The target is a PqqD family protein from Faecalibacterium prausnitzii.

Target sequence: MYRLSQDVIVKQRGGIYFGLNMKTGTTYEMNESQFDIVSFFKNDYHSKDELLTYLTSIYDVTSKEIEAEVDFTLNESVSVGLLIEKIAN

Starting minibinder: KKKEKKYKKLKEELLKEVEELPEDLQKEFKKFLRFLFTFMEDGELKAAMSLLRFTRKRYRSLENSPEGKILERIYEKIYEEIEKEAKNQ

Here is the predicted structure of the unmutated complex.
């Protein structure tokens, strides 16, 4: 289960995707894929499987085609403080 | 709705000051202005103030340099604008 950190605000303007951690001052430059992924988690905790279902519903791709990139993006986003990972009960 | 032109004159003024900085600082502070005014234009004044405060802290080592004097003018103009907008809420 993942959620956008409650300290992080993300924005896009004119093809530029970025974020700010308001508690630490960390800024994040993102590509469109990372922005779409972290934005999926903006309001609540969701699983990776929910994200994969969402992405495959709006893009002409299979979960198999994108899973490695999704795993990398989730792990990096947690590592840098964009996302918070929580173990589902 | 929210007009991207609201801060046009201030953005142009501050960009002129950024262009007086060394090239590596120009790149960083053009990015800073882009993020800052995206927050301002979207009404995210807490995020704008947070970005301002952390940026000022990050470059505090320059405070007694010619570059630092330019940066302080930039920071003060932005601070005054954020405070003005906050009072109008």
């Amino acid at each position: 289960m993942y959620r956008l950190s409650q300290d992080v605000i993300v924005k896009q303007r004119g093809g530029i995707y970025f974020g700010l951690n308001m508690k630490t001052g960390t800024t994040y430059e993102m590509n469109e894929s990372q922005f779409d992924i972290v934005s999926f988690f903006k309001n609540d905790y969701h699983s990776k499987d929910e994200l994969l279902t969402y992405l495959t519903s709006i893009y002409d791709v299979t979960s198999k085609e994108i899973e490695a990139e999704v795993d990398f993006t989730l792990n990096e986003s947690v590592s840098v403080g964009l996302l918070i990972e929580k173990i589902a009960n | 709705k929210k007009k991207e032109k609201k801060y046009k004159k201030l953005k142009e003024e501050l960009l002129k000051e950024v262009e007086e900085l060394p090239e590596d600082l120009q790149k960083e502070f053009k990015k800073f202005l882009r993020f800052l005014f995206t927050f301002m234009e979207d009404g995210e004044l807490k995020a704008a103030m947070s970005l301002l405060r952390f940026t000022r802290k990050r470059y505090r080592s320059l405070e007694n340099s010619p570059e630092g004097k330019i940066l302080e003018r930039i920071y003060e103009k932005i601070y005054e604008e954020i405070e003005k907008e906050a009072k109008n809420q």

Every structure and every verdict on binding here is computed rather than measured.

After F54L, the binder is predicted to show a large loss in affinity relative to the running best, which at this point is the starting design. F54, in the binder's third helix, lies against the target's K23, T24 and G25, where a loop runs into a strand. With leucine, the complex can't be modelled with confidence. Glycine leaves the backbone exposed, so a flat ring probably covers this surface better than a branched side chain.

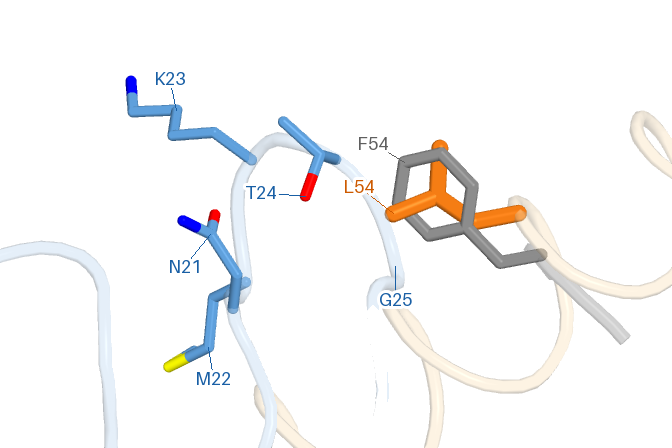
F54L beside target residues N21 to G25, with the old side chain in gray, the new one in orange and the target's residues in blue. The close-ups each come from a single predicted structure, whose polar contacts are dashed; the description keeps to bonds found in a majority of the models.

F39M is predicted to be strongly unfavorable for binding. F39 sits in the binder's second helix and touches the target's strand residues I9, K11, F18 and L20. Methionine keeps F18 and L20 but misses I9 and K11, and the binder's F35 also comes off the target's T27. Methionine is hydrophobic too, so my inference is that this patch needs the breadth and rigidity of the ring.

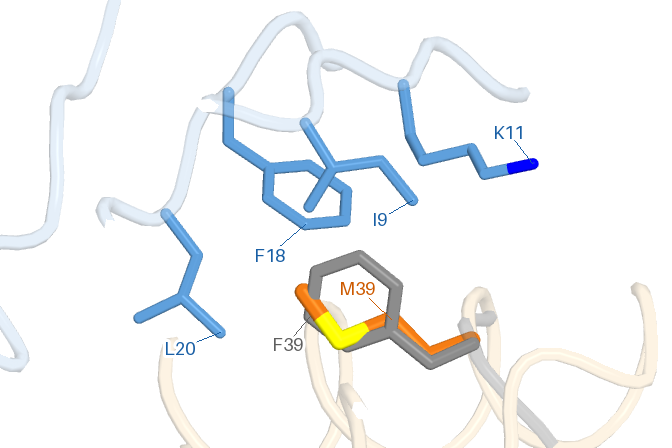
F39M with the target's I9, K11, F18 and L20.

It would seem that F35S leaves predicted affinity for the target lower. F35, a turn earlier in the same helix, rests on the target's F18 and T27, while serine touches only F18. A small polar side chain offers little surface to a phenylalanine, so the missing aromatic bulk is a plausible cause.

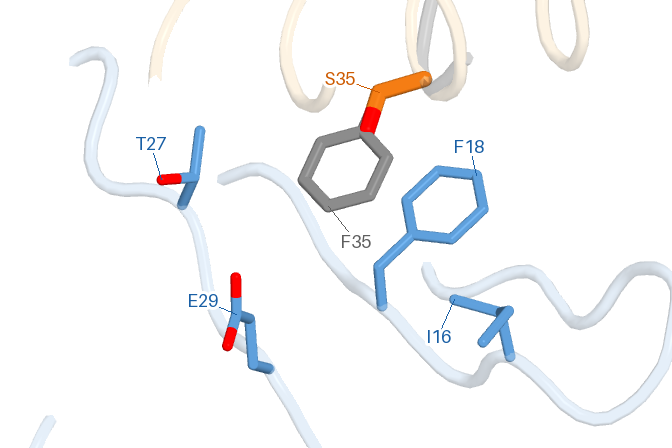
F35S with the target's I16, F18, T27 and E29.

The way I see it, F39D is a large loss for modelled binding. No reliable placement of the binder emerges, so there are no new contacts to inspect. The swap removes the ring that spans the target's I9, K11, F18 and L20 and brings a charge to a mostly greasy patch. Stripping water from a carboxylate is costly, and the nearby lysine apparently can't make up for it.

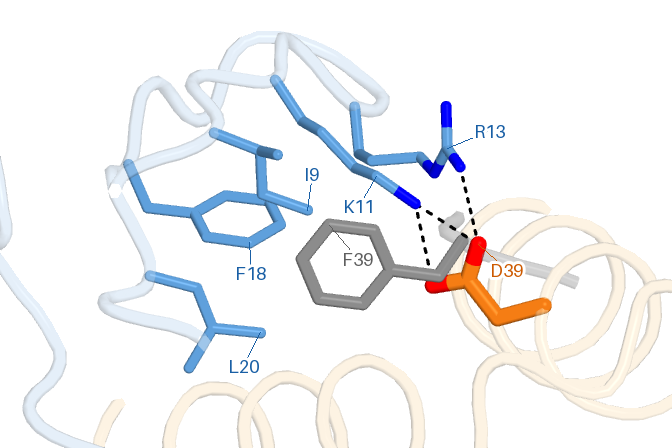
F39D with the target's I9, K11, R13, F18 and L20.

The computed verdict on D42E is that it reduces affinity. The binder's D42, in the second helix, forms salt bridges with both K11 and R13 of the target. Glutamate keeps the R13 bridge and still touches K11, but no longer pairs with its charge. The binder's T38 loses its K11 contact as well. Since the charge is unchanged, the extra methylene likely moves the carboxylate out of the spot where it can serve both partners.

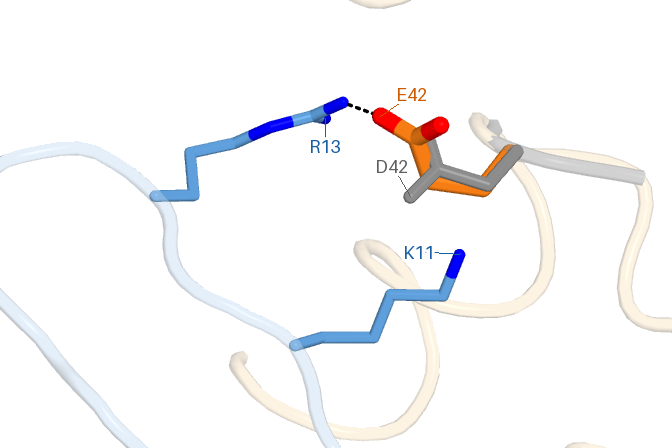
D42E with the target's K11 and R13.

After F54M, the binder is expected to have much lower affinity than the running best. As with leucine, the prediction fails to settle on a trustworthy complex. Methionine is long and flexible, but that evidently doesn't replace a ring lying along the target's K23, T24 and G25. Hydrophobicity alone appears not to be enough here.

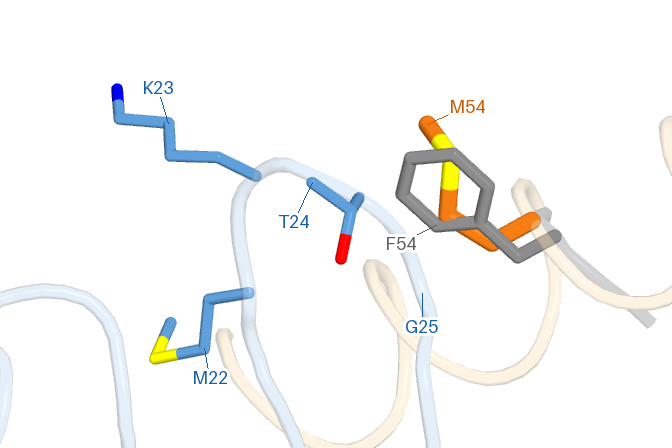
F54M with the target's M22, K23, T24 and G25.

E44S is strongly unfavorable for predicted binding. E44 is in the loop between the binder's second and third helices, where it leans on the target's I9 and K11 and forms a salt bridge with that lysine. The serine variant has no dependable binding arrangement. Serine lacks both the charge and the reach of glutamate, and this swap can't tell us which matters more.

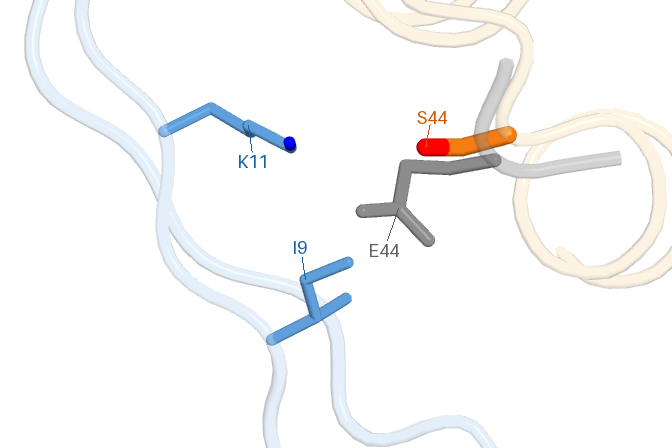
E44S with the target's I9 and K11.

F54P would seem to leave modelled affinity lower. Of the phenylalanine's partners on the target, proline keeps only G25. The effect spreads, too: the binder's D42 stops packing against the target's K11, and E44 against I9 and K11, although the salt bridges survive. Losing the ring is again the likely problem. Proline usually strains a helix, and the contacts don't explain why it costs less than leucine or methionine.

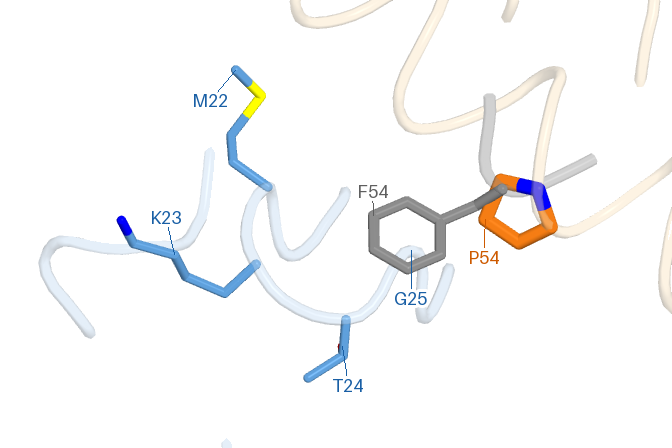
F54P with the target's M22, K23, T24 and G25.

As I read the prediction, F39V is a large loss for binding. Valine reaches only the target's F18, giving up I9, K11 and L20, and the binder's E44 and A47 both lose touch with I9. Taken with the methionine and aspartate results, this suggests that F39 fills the middle of the site and helps seat its neighbors.

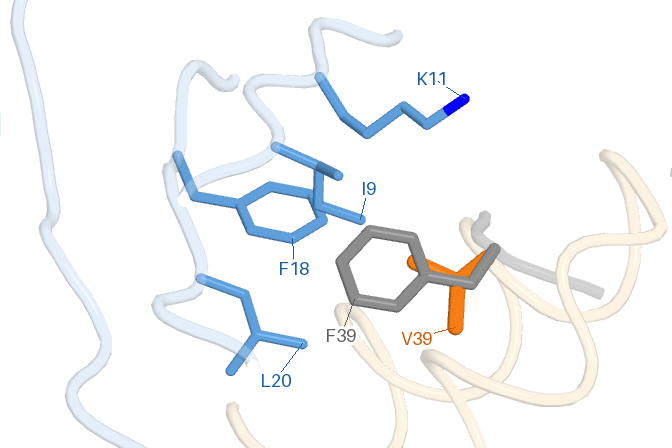
F39V with the target's I9, K11, F18 and L20.

S50L goes down as affinity-reducing in the prediction. S50, in the binder's third helix, makes a hydrogen bond to the backbone of the target's loop residue M22. Leucine trades that for nonpolar contact with M22, while the binder's A47 loses both I9 and M22. The larger side chain probably holds the helix away from the target, besides leaving a backbone group without its partner.

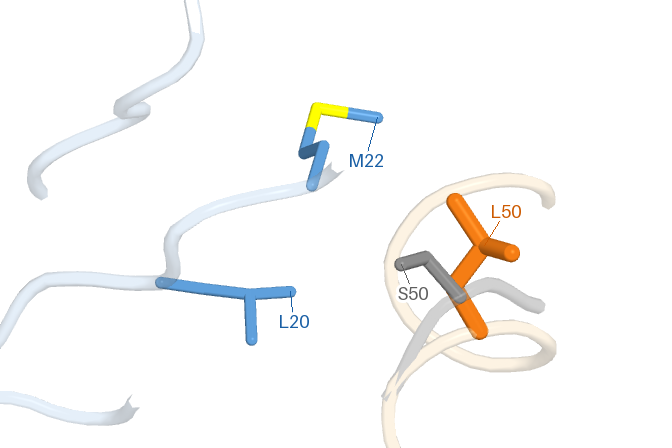
S50L with the target's L20 and M22.

After E41P, predicted affinity falls far below that of the running best. The binder's E41, in the second helix, forms a salt bridge with the target's R13, and with proline there the model finds no convincing way to dock. Proline removes the charge and can't donate a backbone hydrogen bond. It may therefore also distort the stretch of helix that carries F39 and D42.

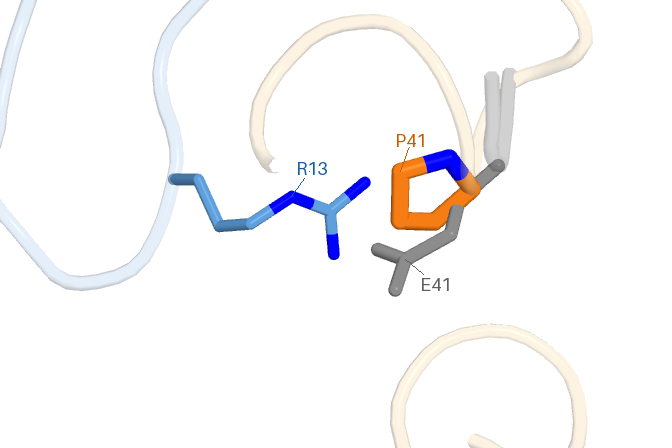
E41P with the target's R13.

E44R is computed to be very unfavorable for binding. The placement of the binder becomes too uncertain to read contacts from. Arginine is long enough to reach the target's I9 and K11, but it puts a positive charge where glutamate paired with the lysine. Turning an attraction into a repulsion is the natural explanation.

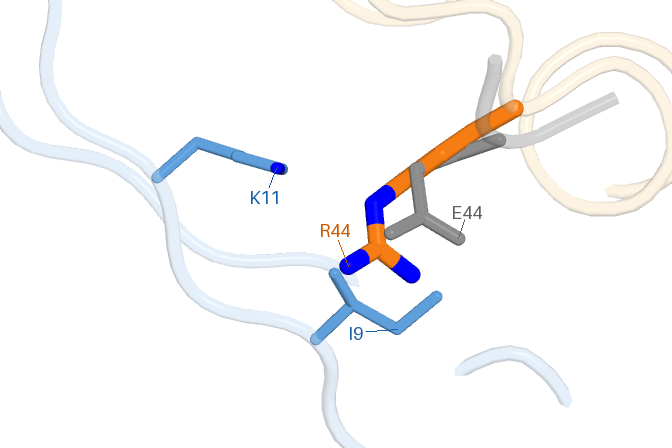
E44R with the target's I9 and K11.

It looks as though S50F leaves predicted affinity much lower. The hydroxyl that bonded to the target's M22 backbone is gone, and no credible complex is obtained. Leucine is already a loss here and the bulkier phenylalanine is a greater one, which fits a tight space better suited to a small polar side chain.

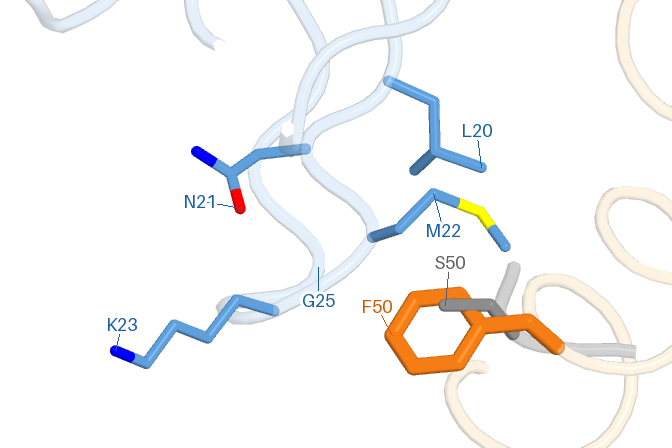
S50F with the target's L20, N21, M22, K23 and G25.

To my eye, T38V is a gain for predicted binding. T38, in the binder's second helix, nestles against the target's K11, R13 and F18, and valine touches the same residues, so a change of partners doesn't explain the result. Valine is nearly the same shape as threonine, with a methyl in place of the hydroxyl. That plausibly suits the F18 ring and the hydrocarbon stems of the lysine and arginine. This variant becomes the running best, and V38 is carried forward.

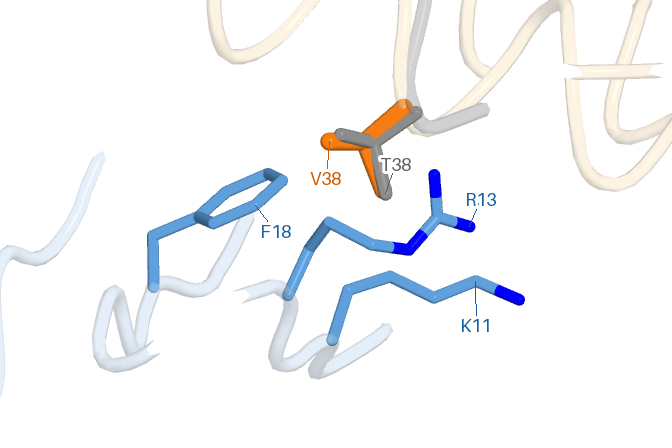
T38V with the target's K11, R13 and F18.

The predicted label for E41L, made on the V38 design, is affinity-reducing. Leucine still lies against the target's R13 but can't form glutamate's salt bridge. It is comfortable in a helix, which may be why it does less harm than proline did in the starting design. Still, nonpolar contact with the arginine seems a poor substitute for a well-placed charge.

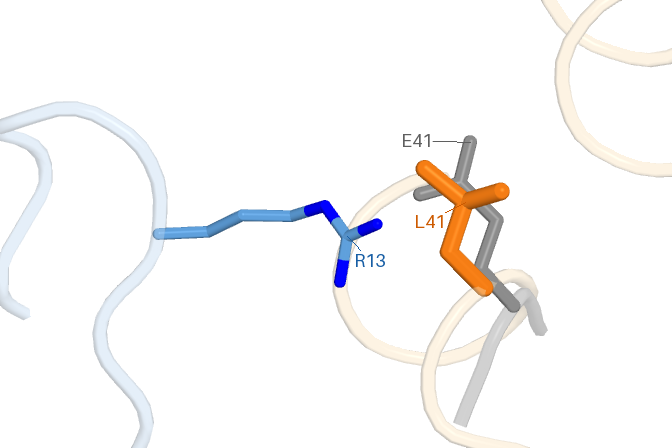
E41L with the target's R13.

After F54L, this time alongside V38, the binder is predicted to lose a great deal of affinity relative to the running best. Once more the ring over the target's K23, T24 and G25 is removed, and the model can't place the binder with any certainty. Whatever valine adds in the second helix, it doesn't appear to relieve the need for F54 in the third.

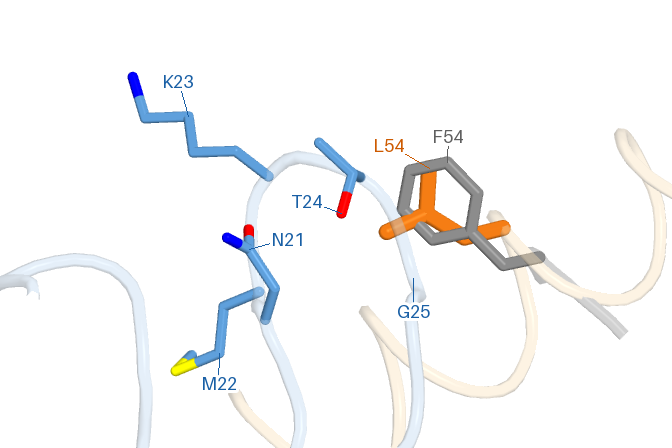
F54L in the V38 design, with target residues N21 to G25.

E41D is unfavorable for binding in the model. Aspartate retains the salt bridge to the target's R13, so the contacts alone don't account for the drop. The shorter side chain may make that bridge with poorer geometry, and aspartate is also a weaker helix former. Compare D42E: these neighboring binder positions both carry an acid, yet each appears to prefer a different length.

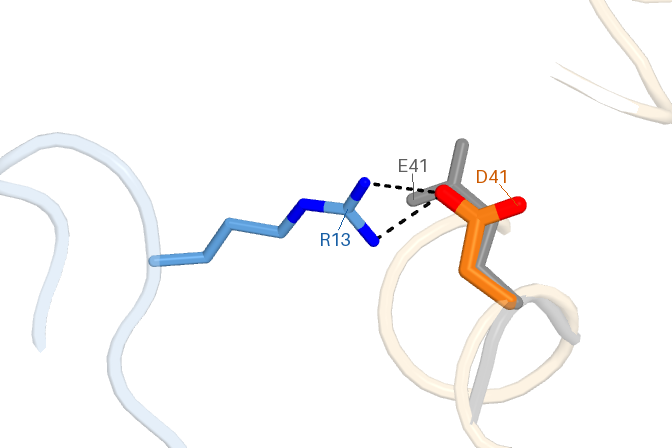
E41D with the target's R13.

E44Q appears to leave computed affinity lower. Glutamine makes a hydrogen bond to the target's K11, but the salt bridge and the packing against I9 and K11 are lost. Because it is about the same size as glutamate, this points to the charge itself being useful. The remaining hydrogen bond may be why the penalty is milder than those for serine and arginine in the starting design.

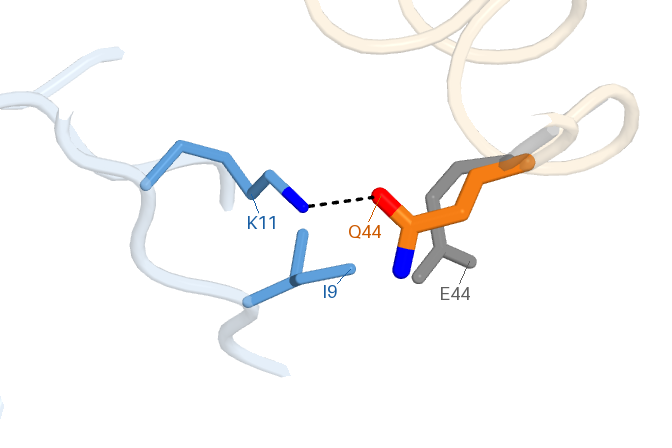
E44Q with the target's I9 and K11.

My reading is that F35Y is a gain for modelled binding. In the running best, the binder's F35 touches the target's F18, T27 and E29. Tyrosine keeps only F18, and the binder's K31 loses its packing and salt bridge with E29, so the contacts at this spot don't explain the improvement. Serine and tyrosine both give up T27 with opposite outcomes, which suggests that an aromatic ring against F18 is what counts. This variant becomes the running best.

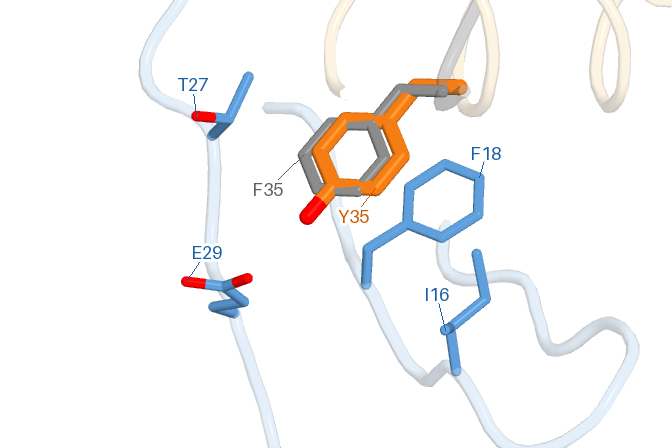
F35Y with the target's I16, F18, T27 and E29.

The best design overall carries T38V and F35Y, and its predicted binding is far better than that of the starting design.

Final sequence: KKKEKKYKKLKEELLKEVEELPEDLQKEFKKFLRYLFVFMEDGELKAAMSLLRFTRKRYRSLENSPEGKILERIYEKIYEEIEKEAKNQ

Its interface is modelled with confidence. Compared with the start, the binder's S50 now packs against the target's M22 as well as bonding to its backbone, and the binder's R58 makes a hydrogen bond to the backbone of the target's G25.

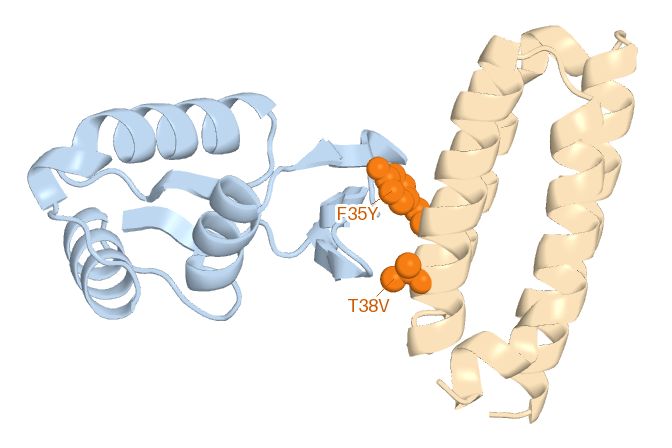
The whole final complex, with the target in pale blue, the binder in pale orange and the side chains that differ from the start as orange spheres.

For this target, the predictions favor a hydrophobic, largely aromatic core. They want phenylalanine at binder position 39, across the target's I9, K11, F18 and L20, and again at 54, along K23 to G25. Tyrosine at 35 and valine at 38 are the best options tried against the target's F18. The binder's R34, A47 and L51 add packing on the target's I16, I9 and M22, and L20 respectively, though none of them was varied.

Around that core, the predictions favor acids of the right length facing the target's basic residues: glutamate at binder position 41 for R13, aspartate at 42 for both K11 and R13, and glutamate at 44 for K11. Position 50 does best as a small serine that can bond to the target's M22 backbone. They argue against replacing the aromatic rings with non-aromatic side chains, adding bulk at 50, putting proline into the contact helices, and neutralizing, reversing or resizing the acids.